User: A glutamate on a helix of my target, a BLUF domain-containing protein from Sphingobacteriaceae, sits ringed by the heavy-chain loops of an antibody Fv. What surrounds it?

Target: MNAHSRPFFALIFVSSVTEILSKEEVSVIVEAERKQSNSNGLSGMAIVLGGNVLRYVEGNEENVIAEFKQASRNYNITNIIKLFDGSIAHRYFENYLFMSNVHPSLSDFKSPEMKEYLEECLSIDSMPMRIIKDFIKNNT

Starting Fv: VH: EVQLQQSGPELVKPGASVKVSCKASGYTSDYPIIYWVKQNHGESLEWIAYIADLFGSTFYNQKFQGKATVTLDKSSSTAFMHLNSLTSEDSAVYYCARRENGLSFWGQGTLVTVSA VL: QAVVTQESALTTSPGETVTLTCRSSTGAVKFRNFANWVQEKPDHLFSGLIGVTSTRFPGVPARFSGSLTGDKAVLTITGAQTEDEAIYFCALRLSSQAVFGGGTKLTVL

Model: That is E119, which hydrogen-bonds to H:S57 and lies against H:I33, H:A52 and H:F55. Nearby are the acidic E116 and E120, and Y117, which faces the light chain. H: and L: mark the antibody chains, target residues have no prefix, and numbering is sequential along each chain. All structures and binding outcomes here are predictions, with no measurements behind them.

User: The first step is H:F59W in CDR-H2, where the phenylalanine rests on P112. Does it strengthen or weaken the complex?

Model: It strengthens the modelled complex and is kept. Tryptophan also rests on P112, and its broader ring may cover the proline better.

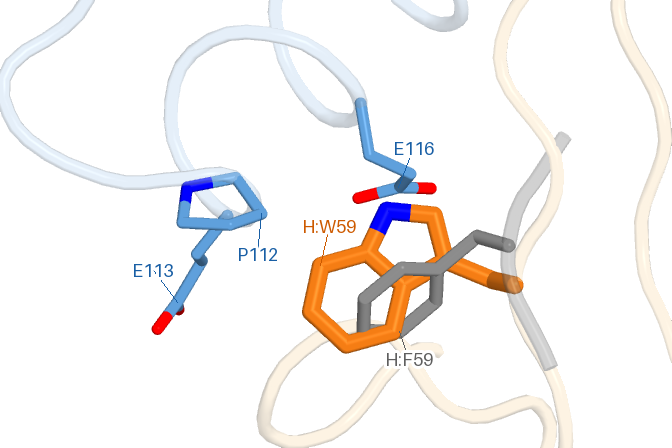
H:F59W near P112, E113 and E116, with the old side chain gray, the new one orange and target residues blue. In every panel, a dashed line is a polar contact in that particular model; only those that persist from model to model count as bonds in the text.

User: Next come H:W59I, H:R99V and L:R32Y. The tryptophan touches P112, H:R99 in CDR-H3 meets S123 and salt-bridges E120, and L:R32 in CDR-L1 meets Y117 and salt-bridges E94. Does this variant gain or lose affinity?

Model: It gains predicted affinity and becomes the best design so far. H:I59 lies against E116, H:V99 only grazes S123, and L:Y32 contacts E94 and Y117. Those salt bridges appear dispensable, though no single replacement can take the credit.

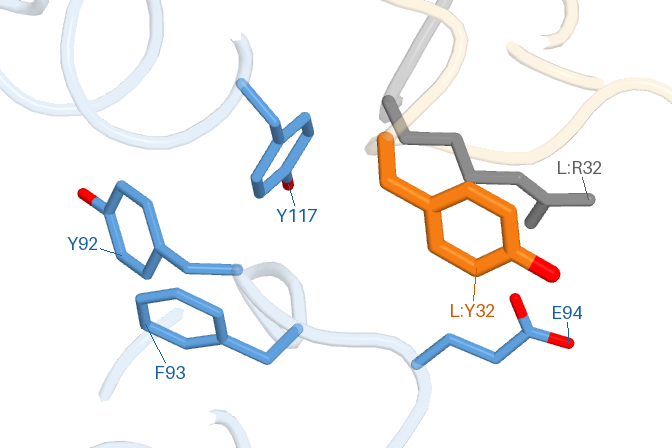
L:R32Y beside Y92, F93, E94 and Y117.

User: H:F55 in CDR-H2 nestles among F109, K115, L118, E119 and I136, with a backbone hydrogen bond to E119. Does H:F55S give better affinity than the best design so far?

Model: No, predicted affinity is far poorer, so phenylalanine stays. No reliable bound arrangement emerges. Serine is probably too small and polar to fill this largely hydrophobic pocket.

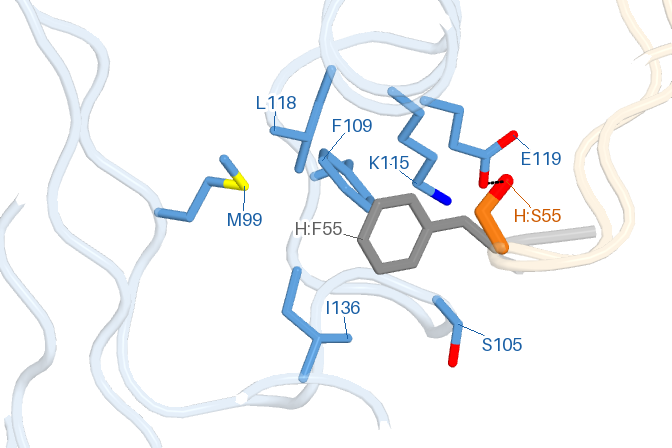
H:F55S amid M99, F109, K115, L118, E119 and I136.

User: Take H:F55L in that pocket with H:Y35W, replacing a CDR-H1 tyrosine that lies against E120 and hydrogen-bonds to it. How does predicted affinity change?

Model: It falls, and neither is kept. H:W35 still hydrogen-bonds to E120. H:L55 keeps the backbone bond and touches M99 but misses F109 and I136. Elsewhere, L:Y32 reaches F93 and H:Y50 stops packing against E119. Leucine may fill the pocket less well than a ring, or the bulkier tryptophan may disturb its neighbours.

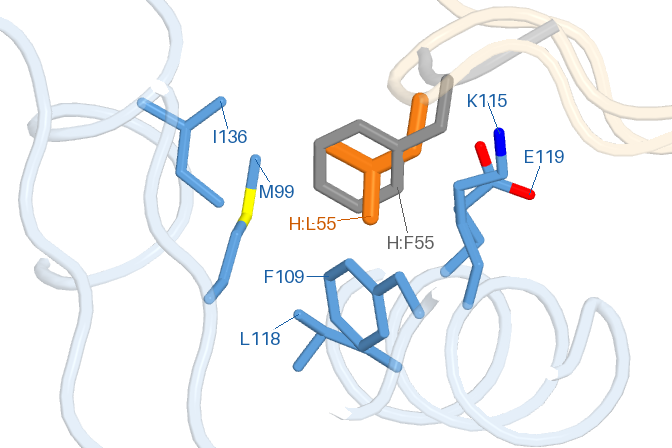
H:F55L with M99, F109, L118, E119 and I136.

User: Now H:F55M changes the same pocket residue, while H:I59F replaces the isoleucine against E116. Is the complex stronger or weaker?

Model: Much weaker in the prediction, so both are dropped. H:M55 makes much the same contacts as leucine, H:F59 spreads over P112, E113 and E116, and L:R93 loses its packing against E116. Flexible methionine may substitute poorly for a rigid ring, although its effect is not isolated.

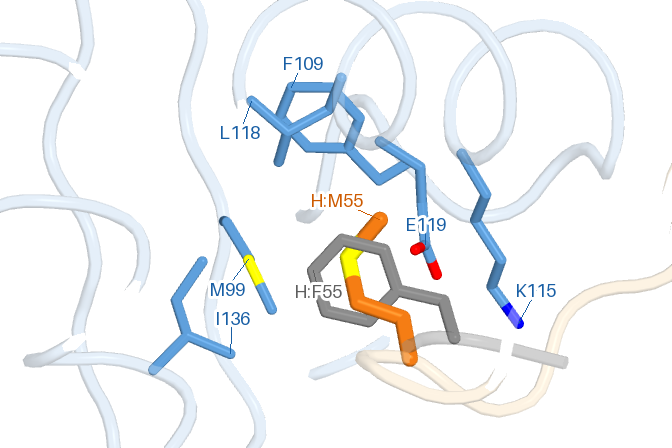
H:F55M among M99, F109, K115, L118, E119 and I136.

User: Consider H:D30R, H:Y31Q and L:R93F. In CDR-H1, H:D30 salt-bridges K137 and H:Y31 leans on K133 and K137. In CDR-L3, L:R93 touches Y117 and salt-bridges E116. Is affinity gained or lost?

Model: The variant loses a great deal of computed affinity and is set aside. It cannot be placed confidently on the target. Plausibly, arginine is repelled by the lysines and phenylalanine leaves E116 without its charge partner.

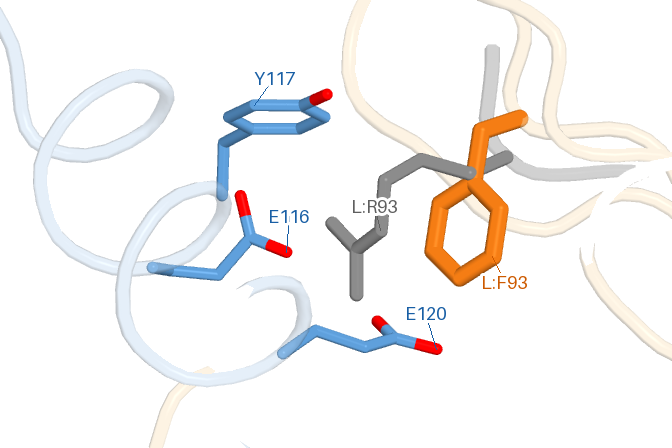
L:R93F near E116, Y117 and E120, with the variant laid onto the earlier design's pose.

User: H:I33 in CDR-H1 touches E119, and L:F34 in CDR-L1 covers Y117, E120, C121 and I124. Do H:I33L and L:F34L improve on the best design so far?

Model: No, expected affinity is poorer, and neither carries forward. H:L33 reaches E120 as well as E119, while L:L34 loses I124. E119 gives up its contact with H:A52, and its backbone hydrogen bond passes from H:F55 to H:L54. Either that rearrangement or the lost aromatic surface could be responsible.

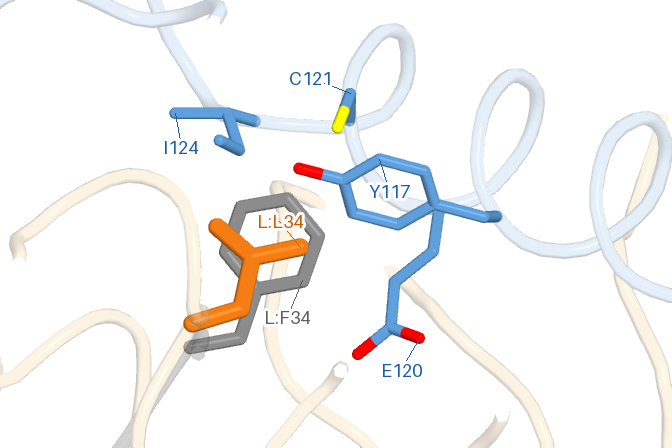
L:F34L beside Y117, E120, C121 and I124.

User: The next step combines H:Y31D, H:T58S and L:Y32R. H:Y31 touches K133 and K137, H:T58 in CDR-H2 has no lasting target contact, and L:Y32 touches E94 and Y117. Describe the change in predicted affinity.

Model: It holds about steady, so the best design so far stands. H:D31 salt-bridges both lysines, L:R32 regains its bridge to E94, and H:S58 stays unengaged. The new charge pairs may only repay the cost of shedding water and losing the tyrosine rings.

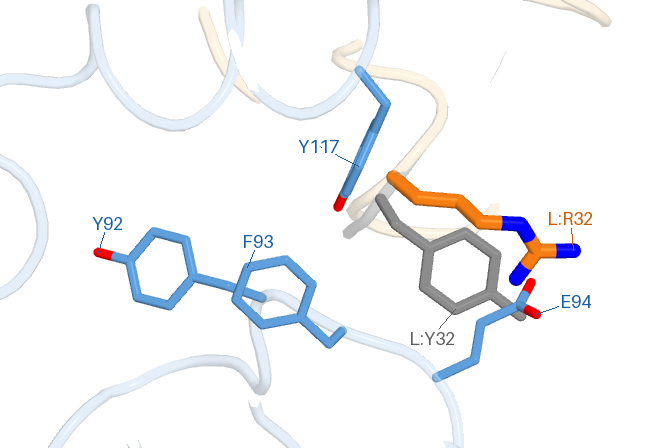
L:Y32R near Y92, F93, E94 and Y117.

User: L:F34L removes the ring over Y117, E120, C121 and I124, and L:R93V removes the arginine on E116 and Y117. Do they strengthen or weaken the complex?

Model: They weaken the modelled complex greatly and are discarded. L:L34 retains only E120, while L:V93 merely brushes Y117 and E120 and cannot salt-bridge E116. H:F55 also loses F109. Shrinking both side chains probably leaves Y117 poorly covered.

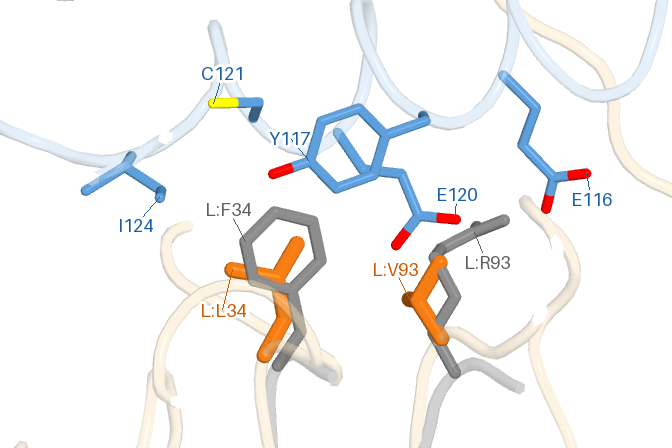
L:F34L and L:R93V with E116, Y117, E120, C121 and I124.

User: Now L:Y32R, at the tyrosine against E94 and Y117, accompanies L:A98W, at a CDR-L3 alanine with no persistent target contact. Does the variant gain or lose affinity?

Model: It gains predicted affinity, and both carry forward. L:R32 salt-bridges E94 and L:W98 hydrogen-bonds to E120, although H:F55 loses F109 and I136, and L:F34 loses C121. Tryptophan's ring NH can reach an acid that alanine cannot. Since L:Y32R also appears in the neutral step, tryptophan is the likelier contributor, but it is not tested alone.

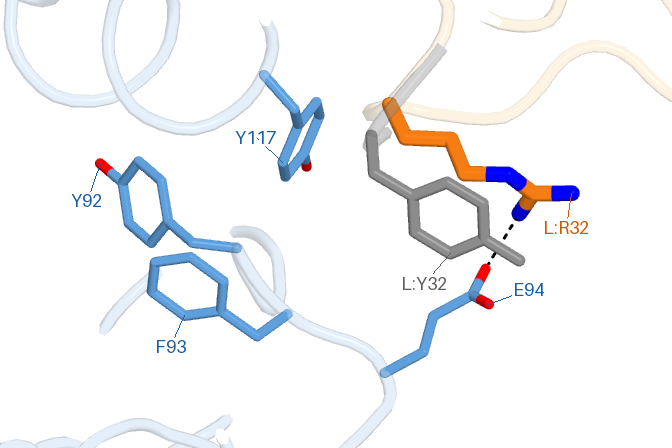
L:Y32R alongside Y92, F93, E94 and Y117.

User: H:F55 now sits among M99, K115, L118 and E119, and L:F34 on Y117 and E120. Do H:F55M and L:F34V give better affinity?

Model: No, computed affinity is far poorer, so both rings remain. The variant has no convincing bound structure, perhaps because it loses aromatic packing on both chains at once.

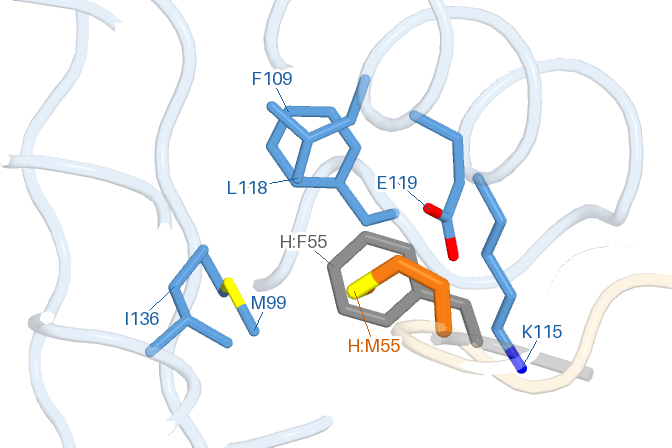
H:F55M with M99, K115, L118 and E119.

User: In CDR-H2, H:A52 rests on E119 and H:G56 skims it. In CDR-L3, L:S96 touches E113. What happens to predicted affinity with H:A52P, H:G56P and L:S96H?

Model: It falls steeply, and none is kept. Without a trustworthy bound structure, contacts cannot explain why. Prolines restrict the backbone and might distort the loop carrying H:F55, while histidine might crowd E113.

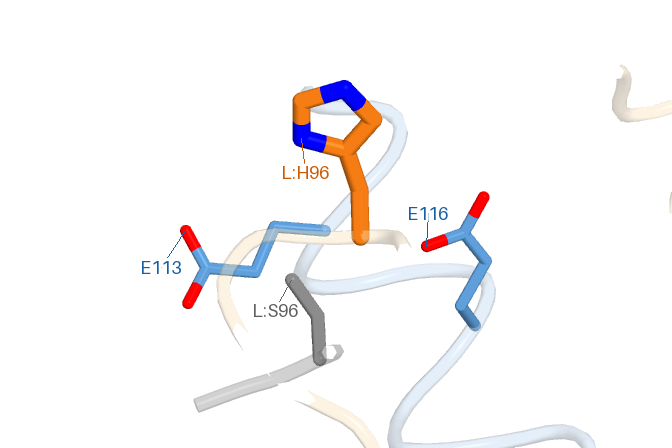
L:S96H beside E113 and E116.

User: H:Y35 hydrogen-bonds to E120. Does H:Y35D alone strengthen or weaken the complex?

Model: It is predicted to weaken it, so tyrosine stays. H:D35 makes no stable target contact. H:R98 picks up a salt bridge to E120, but H:Y50 loses its packing against E120, H:Y31 against K133, and H:N101 against D125. Aspartate is probably too short, and its charge is ill suited to a nearby glutamate.

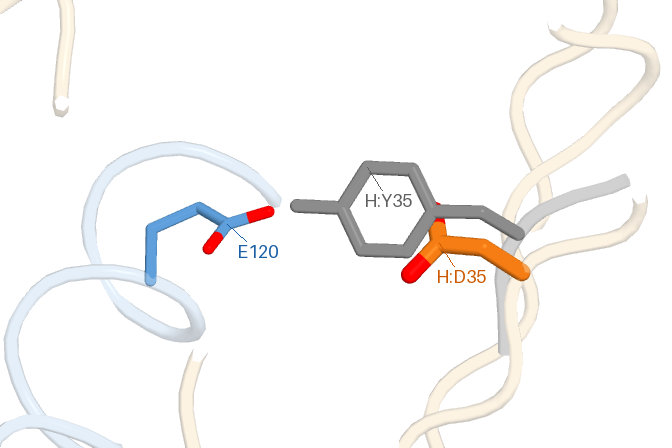
H:Y35D near E120.

User: H:Y31 lies on K133 and K137, H:G56 grazes E119, and H:G102 in CDR-H3 bonds backbone to backbone with S123. Do H:Y31R, H:G56Y and H:G102D gain or lose affinity?

Model: They lose predicted affinity and are not adopted. H:R31 keeps only K137, H:Y56 still hardly reaches E119, and H:D102 trades the S123 bond for contact with I124 and a hydrogen bond to the D125 backbone. Gains elsewhere, including an L:S96 hydrogen bond to E116, do not compensate. Positive charge beside the lysines or the loss of flexible glycines may be the cost.

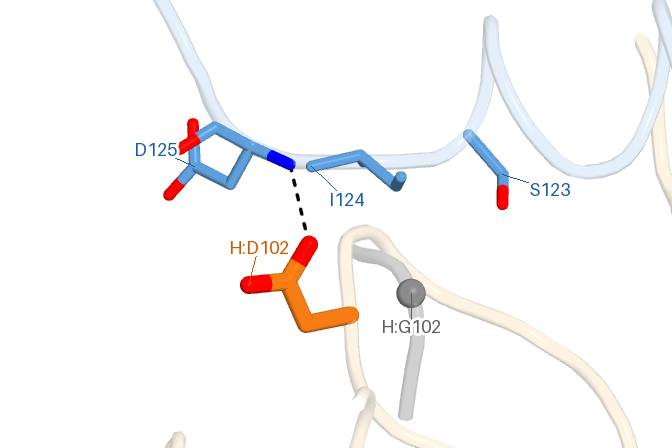
H:G102D beside S123, I124 and D125.

User: Which design comes out best overall?

Model: The one carrying H:F59I, H:R99V and L:A98W, with L:R32 back as it starts. It is predicted to bind far better than the starting Fv, through a confidently modelled interface.

Final Fv: VH: EVQLQQSGPELVKPGASVKVSCKASGYTSDYPIIYWVKQNHGESLEWIAYIADLFGSTIYNQKFQGKATVTLDKSSSTAFMHLNSLTSEDSAVYYCARVENGLSFWGQGTLVTVSA VL: QAVVTQESALTTSPGETVTLTCRSSTGAVKFRNFANWVQEKPDHLFSGLIGVTSTRFPGVPARFSGSLTGDKAVLTITGAQTEDEAIYFCALRLSSQWVFGGGTKLTVL

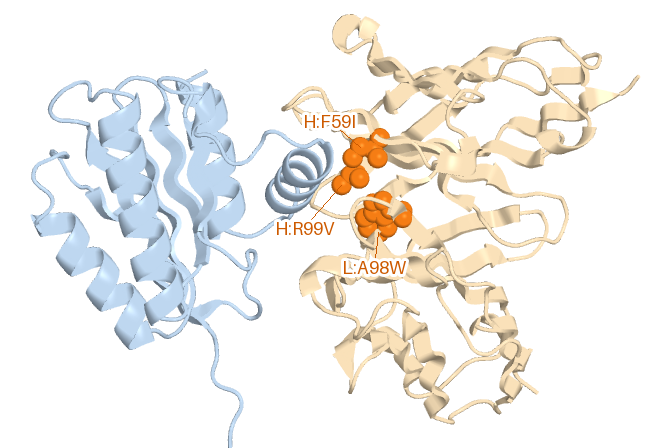
The final complex, with the target pale blue, the binder pale orange and side chains that differ from the start as orange spheres.

User: What does this target want from a binder?

Model: The predictions favor phenylalanine at H:55 against M99, K115 and L118, and a long hydrogen-bond donor, H:Y35, facing E120. Single replacements support both. Combined steps suggest another donor for E120 in L:W98, aromatic L:F34 over Y117, and positive L:R93 against E116. The best design also keeps hydrophobic H:I59 near P112, acidic H:D30 beside K137, and the hydroxyls of H:Y50 and H:S57 on E119.

The predictions argue against a small polar residue at H:55 or an acid at H:35. Less directly, they disfavor aliphatic substitutes for H:F55 or L:F34, prolines in CDR-H2, and arginines facing K133 and K137. Extra salt bridges do not by themselves promise better predicted affinity.